# Fitting an antibody Fv to a UPF0102 protein

The target was UPF0102 protein COU91_01690 from unclassified Candidatus Saccharibacteria, and the sequence used may be one domain of it. The site spans a largely polar helix face and neighbouring strands that mix hydrophobic and charged side chains. A binder there has to cover nonpolar surface while finding partners for the polar groups it takes away from water.

Target sequence: MKTTARGNQAETAVAQQLAHEGYEIIAQNWKTSRCEIDVVARKRGIVYFVEVKYRGSMAQGTGLDYITPSKLRRLHFSARVWNQHHGWEGDWRILAAAVTTDGQDYIVQEIIELE

Starting Fv: VH: QVQLQESGPGLVKPSETLSLTCTVSGGYEAIRRNWWGWIRQPPGKGLEWIGSIYYTGSTYYNPSLKSRVTISVDTSKNQFSLKMNSMTAADTAVYYCAREQFIYRVTGPNQSSNLFAYWGQGTLVTVSS VL: QSALTQPPSVSGAPGQRVAISCTGSSAFSGGGFMAHWYQQLPRTAPKLLIYGNSKRASGVPDRFSGSQSGTSASLVITGLQPEDEADYFCQSYDRSQNELVFGTGTKVTVL

Modelled complex:
Amino acid sequence: MKTTARGNQAETAVAQQLAHEGYEIIAQNWKTSRCEIDVVARKRGIVYFVEVKYRGSMAQGTGLDYITPSKLRRLHFSARVWNQHHGWEGDWRILAAAVTTDGQDYIVQEIIELE
Amino acid sequence: QVQLQESGPGLVKPSETLSLTCTVSGGYEAIRRNWWGWIRQPPGKGLEWIGSIYYTGSTYYNPSLKSRVTISVDTSKNQFSLKMNSMTAADTAVYYCAREQFIYRVTGPNQSSNLFAYWGQGTLVTVSS
Amino acid sequence: QSALTQPPSVSGAPGQRVAISCTGSSAFSGGGFMAHWYQQLPRTAPKLLIYGNSKRASGVPDRFSGSQSGTSASLVITGLQPEDEADYFCQSYDRSQNELVFGTGTKVTVL
């Protein structure tokens, strides 16, 4: 489901942390008629497709306790669409990021690699 | 609940290398998903950030200490470590490890920071001949 | 070299208001100044008190508040209590040096 203005800002917070970690940010909110990807980044010749989830509470410890099999399949589909669209034949990975927010501040709780 | 515990020698000779380890507990693979920092405090003095590591291995360091500091992580053991070369009496301090989080504010110019959400109890390291 | 300067000490009687300033050097003048505050009780590790200039960490009483203007931040304690006697440190990020910086520290004494 496409997110609100808070969703776009959560994506920016994740992109800013990845940049701090030495990733090159290629795209944010990349969309086609068939899919969208919250953040696309690259580091050391590997492209990373990032799914960002956020909650409207600053409570610490909110994590990515589950990513459903259907959600993972959709993330893989979106990654393949991006690769085809950009001619990418190198390594790629999927990341999931959890963000908490009160609408003004965005705390990146975690960024993890998915299979 | 995340818990952090520093371990290592309490006494180091001048010119030798300090080696400290922080063990992170509070669940399976507790060290993943976060930045982790080292901070020190000379007795009776203020806090000095030494450096930080993300669980994937990315690091950044206090520019004044960078030439003699290495921070590493071992996710299989839920540990991250500090090595500091060429210790002197000025390096006598309580050394803390801490859980570090990235924060971004959406108003005004790009406002991002890292903060230290949870701290270990600290371990005193004395440099003495 | 970036620096955050705090008064060495402040004092107040129980029930009174005290304020602690945290003033950034010119390294912080480029905008985007964000301060966090830590309380260090005697013989203990620091504890996060205020983050993002003004947000209270979990479990922190309402009598603690923070604010920011320009390259300065302030921590205010109202209704001062004996257990508030501690050292207080601000902390920020110098983007140009990619450096986390702690303030010089302030001892709060309850009279």

All structures and binding outcomes here were predicted by computation, and none came from an assay. Numbering is sequential along each chain. Binder residues are marked VH or VL, and each variant was built on the current lead, initially the starting Fv.

## The CDR-H3 loop and its neighbours

Introducing VH Arg105 to His was predicted to weaken binding greatly. The arginine had formed a salt bridge with target Asp105 and packed against target Gln104, and the variant could not be placed on the target with confidence. Histidine is shorter and mostly neutral, so a lost ion pair was a plausible cause.

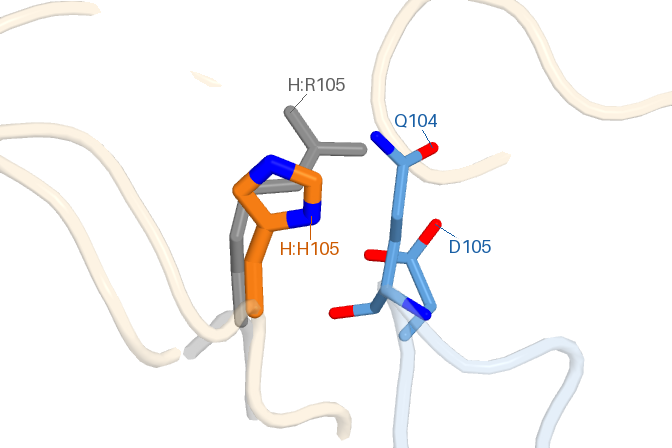
VH Arg105 to His beside target Gln104 and Asp105, with the old side chain gray, the new one orange and target residues blue, as in all close-ups. Only one of the repeated predictions is pictured each time, with dashes for its possible hydrogen bonds; the text follows the consensus of the predictions, so the two can differ.

VH Tyr60 to Ser with VH Gln101 to Asn gave a binder likely on par with the current lead. VH Ser60, in CDR-H2, gave up the tyrosine's contact with target His20. VH Asn101 still touched target Ile107, but traded hydrogen bonds to target Gln60 and Gln109 for bonds to the backbone of target Val108 and Gln109. Gains and losses may have cancelled, and the pair was not kept.

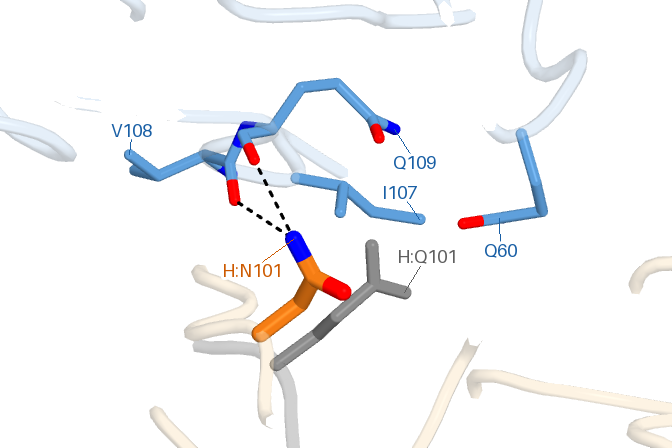
VH Gln101 to Asn with target Gln60, Ile107, Val108 and Gln109.

Next to the current lead, the variant with VH Phe102 to Leu and VH Tyr104 to Arg was expected to bind far worse. VH Phe102 had rested on target Gln16, Gln17 and Val108, and VH Tyr104 on target Thr12, Ala13 and Gln16. Both also made backbone hydrogen bonds to a target strand. No reliable binding arrangement emerged. A lost ring or a charge forced against the helix could have been responsible, but the mutations were not separated.

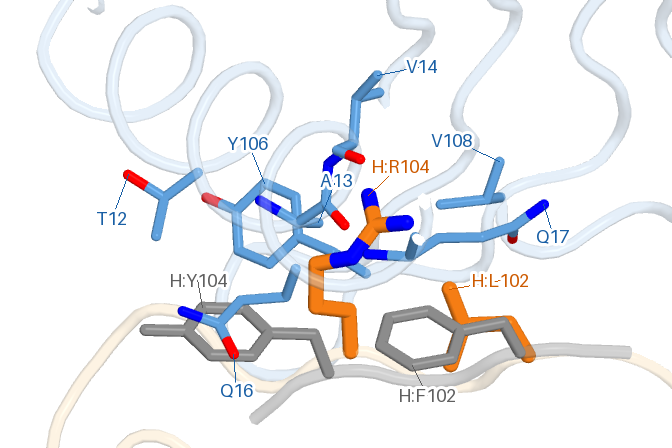
VH Phe102 to Leu and VH Tyr104 to Arg, laid onto the earlier design's pose, near target Thr12, Ala13, Gln16, Gln17, Tyr106 and Val108.

VH Arg105 to Asn with VH Val106 to Tyr appeared highly detrimental to predicted binding. VH Val106 had nestled against target Gln9, Gln104 and Tyr106, with a backbone hydrogen bond to target Gln104. Again the model found no convincing complex. Like histidine, asparagine could not supply the charge that paired with target Asp105, although the bulky tyrosine may also have interfered.

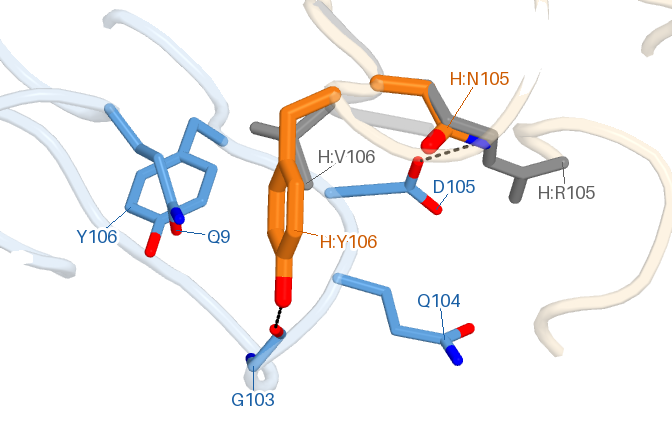
VH Arg105 to Asn and VH Val106 to Tyr near target Gln9, Gln104, Asp105 and Tyr106.

## The target helix

As a result of VH Trp35 to Arg, in CDR-H1, predicted affinity rose sharply. The tryptophan had simply lain against target His20 and Glu21. The arginine kept the packing on target Glu21, added a salt bridge to it and hydrogen-bonded to target His20. Nearby, VH Asn34 and VH Tyr60 gained hydrogen bonds, while VH Tyr54 lost one. Giving the acidic group a charged partner probably explained the gain, and this variant became the current lead.

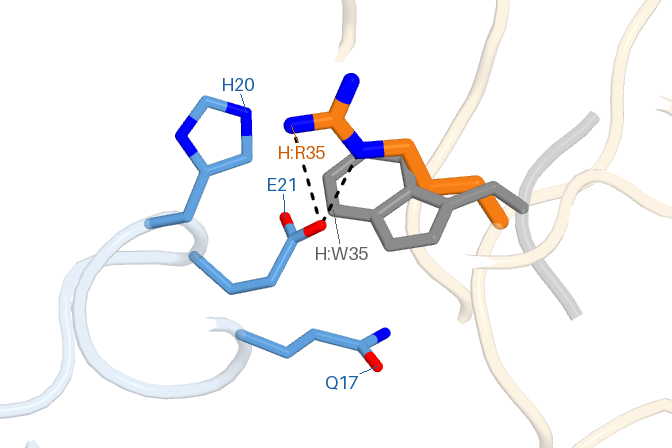
VH Trp35 to Arg with target Gln17, His20 and Glu21.

Modelled binding strength for the VH Arg35 to His variant seemed lower than for the current lead. Histidine touched and hydrogen-bonded to target Glu21, but the salt bridge and the bond to target His20 were gone. Both tryptophan and histidine had now fared worse than arginine, suggesting that contact alone could not replace a positive charge. VH Arg35 stayed.

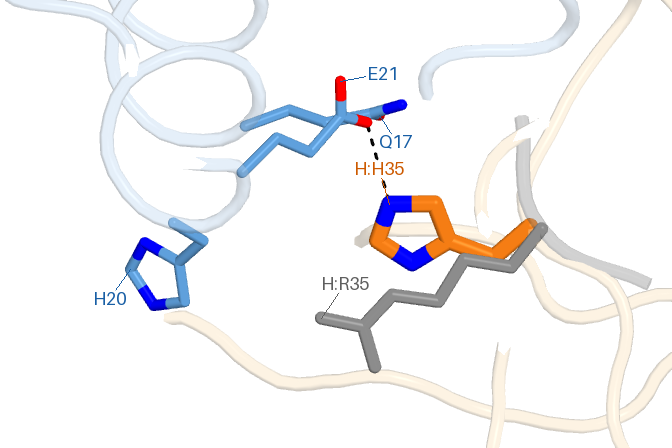
VH Arg35 to His with target Gln17, His20 and Glu21.

Introducing VH Tyr54 to Phe and VH Tyr104 to Leu was predicted to improve binding. VH Phe54, in CDR-H2, lay on target Glu21 as the tyrosine had. VH Leu104 kept the packing on target Thr12 and Ala13 and the backbone bond to target Tyr106, but no longer reached target Gln16. No contact was added, so the reason was unclear; burying fewer unpaired hydroxyls was one possibility. Both mutations were carried forward, and neither could be credited alone.

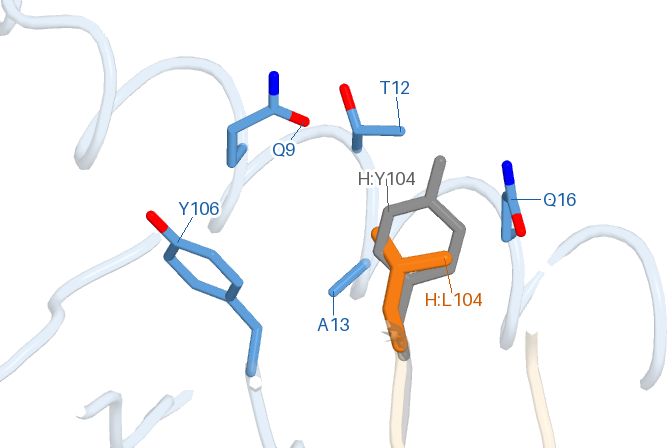
VH Tyr104 to Leu near target Gln9, Thr12, Ala13, Gln16 and Tyr106.

## The target's C-terminal strand

VH Arg33 to Leu, in CDR-H1, gave a likely better binder than the current lead. The arginine had formed a salt bridge with target Glu110. Leucine instead settled against target Leu95 and Ile111, keeping the backbone hydrogen bond to the latter. VH Tyr28 gained contact with target Ile112, and VH Ile31 formed a backbone bond with target Glu113. Hydrophobic burial and longer backbone pairing apparently outweighed the ion pair and the hydrogen bonds lost by VH Asn34 and VH Tyr55. This variant became the current lead.

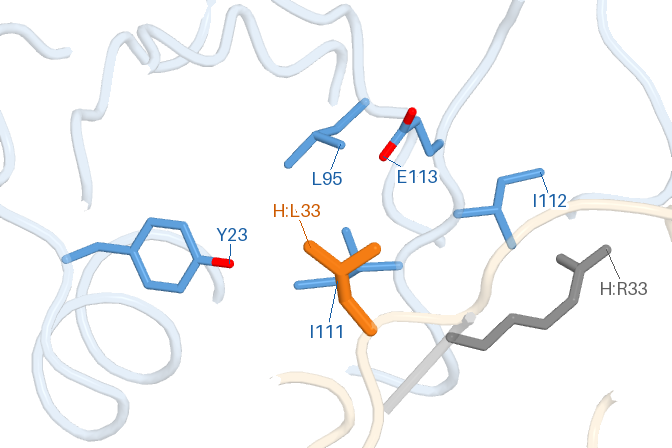
VH Arg33 to Leu, with the old binder laid onto the new pose, near target Tyr23, Leu95, Ile111, Ile112 and Glu113.

## Across the VH and VL loops

Next to the current lead, the VH Gly57 to Asp variant was expected to bind equally well. The CDR-H2 glycine had made no lasting contact, whereas aspartate formed a salt bridge with target Arg44. The new pair may have barely repaid the cost of shedding water, and it was not kept.

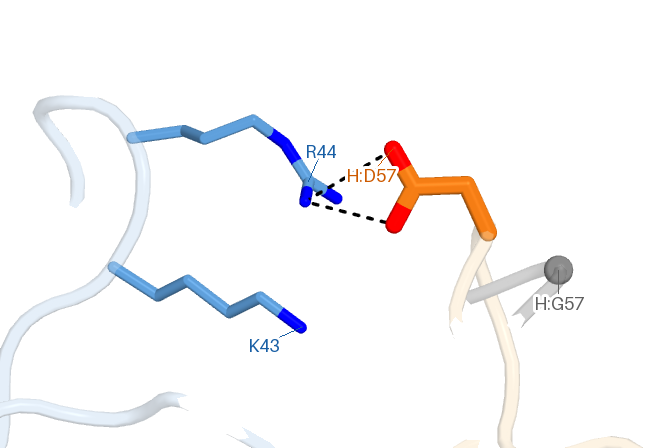
VH Gly57 to Asp with target Lys43 and Arg44.

VL Tyr93 to Phe, in CDR-L3, appeared inconsequential for predicted binding. The tyrosine had touched target His20 in the starting Fv, but by now neither ring engaged the target steadily. The hydroxyl presumably had little to contribute, and the current lead stood.

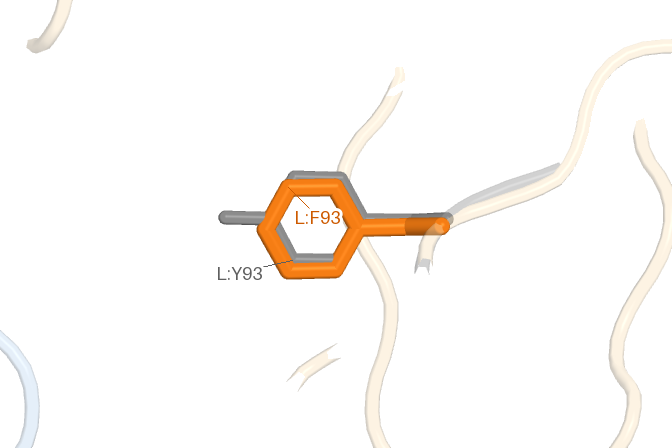
VL Tyr93 to Phe, with no target residue close enough to be drawn.

With VH Asn34 to His and VH Thr56 to Gly, predicted affinity was neither gained nor lost. Where asparagine had only grazed the strand, histidine packed on target Glu110 and Ile111 and bonded to the latter's backbone. Glycine forfeited the threonine's hydrogen bond to target Lys43. The effects may have offset each other, and neither mutation was retained.

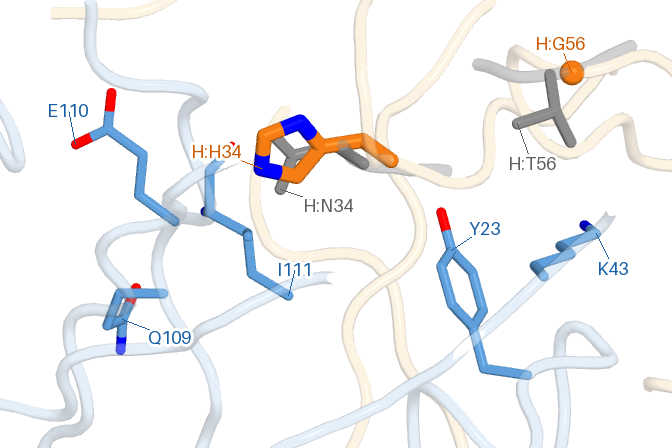
VH Asn34 to His and VH Thr56 to Gly near target Tyr23, Lys43, Gln109, Glu110 and Ile111.

Modelled binding strength for VH Tyr28 to Asn with VH Phe102 to Ile seemed far lower than for the current lead. VH Tyr28 had covered target Asp65 and Ile112, whereas asparagine only brushed that region. VH Phe102 had spanned target Ala13, Gln16, Gln17 and His20. Isoleucine kept the backbone bond to target Val108 but reached only Gln17 on that helix. Either loss of aromatic surface could have mattered, and the pair was dropped.

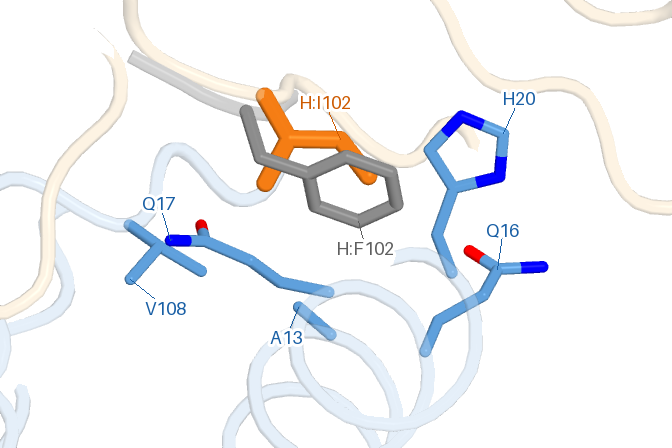
VH Phe102 to Ile with target Ala13, Gln16, Gln17, His20 and Val108.

Introducing VH Ile31 to Thr and VH Arg99 to Tyr was predicted to leave binding about the same. VH Thr31 lost the packing on target Glu113, and VH Tyr99 lost the salt bridge to target Glu110. Their hydrogen bonds to the target backbone survived, and VH Gln101 added another, which perhaps compensated. The current lead was unchanged.

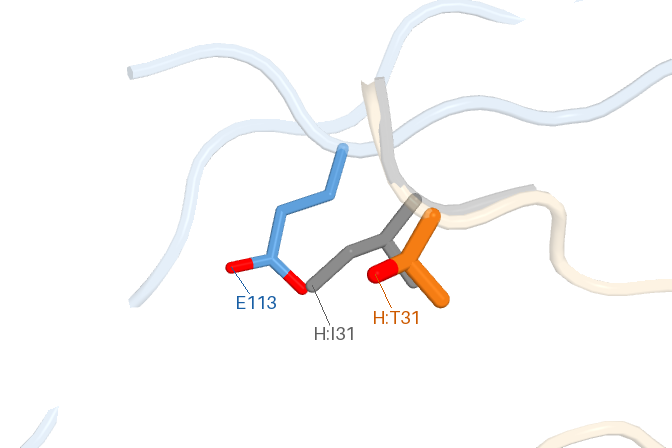
VH Ile31 to Thr beside target Glu113.

VH Ser112 to Asn, in CDR-H3, gave a binder likely level with the current lead. Serine had skimmed target His20, and asparagine skimmed both His20 and Gln16. Such glancing contacts probably counted for little, and the serine stayed.

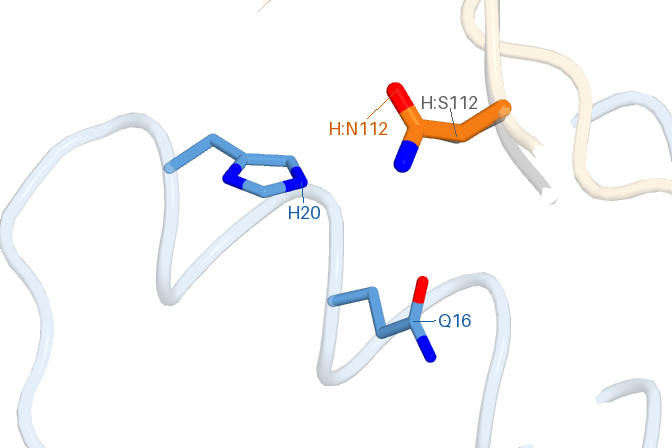
VH Ser112 to Asn near target Gln16 and His20.

Next to the current lead, the VH Ser58 to Asn variant was expected to bind about as well. Serine had no persistent contact, while asparagine hydrogen-bonded to the side chain and backbone of target Glu21. These bonds may merely have replaced bonds to water, and the mutation was not adopted.

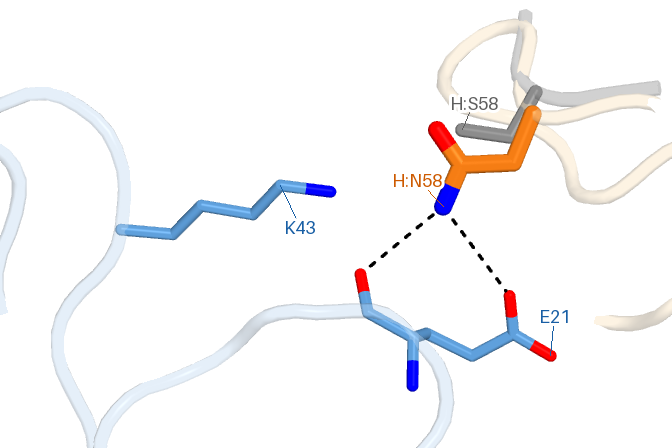
VH Ser58 to Asn with target Glu21 and Lys43.

## What the target wants from a binder

The best design carried VH Arg33 to Leu, VH Trp35 to Arg, VH Tyr54 to Phe and VH Tyr104 to Leu. It was predicted to bind far better than the starting Fv, with a confidently modelled interface.

Final Fv: VH: QVQLQESGPGLVKPSETLSLTCTVSGGYEAIRLNRWGWIRQPPGKGLEWIGSIFYTGSTYYNPSLKSRVTISVDTSKNQFSLKMNSMTAADTAVYYCAREQFILRVTGPNQSSNLFAYWGQGTLVTVSS VL: QSALTQPPSVSGAPGQRVAISCTGSSAFSGGGFMAHWYQQLPRTAPKLLIYGNSKRASGVPDRFSGSQSGTSASLVITGLQPEDEADYFCQSYDRSQNELVFGTGTKVTVL

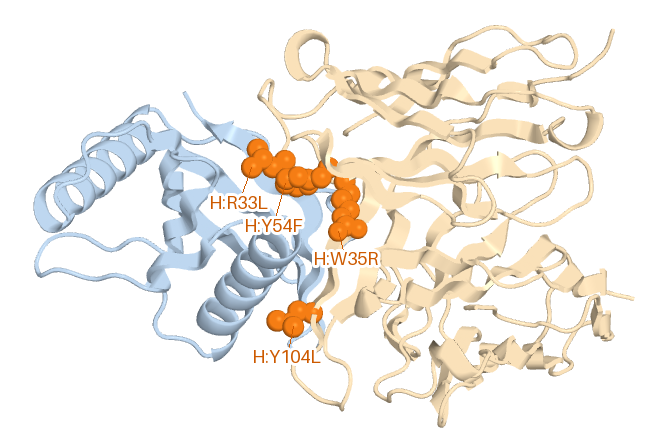
The final complex, with the target pale blue, the binder pale orange and side chains that differ from the start as orange spheres.

The predictions favored a binder that paired its backbone with the target's strands, through VH Ile31 and Leu33 in CDR-H1 and VH Phe102, Leu104 and Val106 in CDR-H3. On that scaffold, they favored arginine at VH 35 for target Glu21, arginine at VH 105 for target Asp105, and leucine at VH 33 for target Leu95 and Ile111. Evidence from paired mutations, which was less direct, supported aromatic rings at VH 28, 54 and 102 and compact hydrophobic side chains at VH 104 and 106.

Salt bridges were not equally valuable: two to target Glu110 could each be given up, with VH Arg32 also pairing with it in the final design, and a new one to target Arg44 brought no predicted gain. Extra polar contacts from CDR-H2 likewise offered little. The changes to avoid were removing the charge at VH 35 or 105 and, more tentatively, replacing the ring at VH 102 with an aliphatic side chain or putting a charge at VH 104.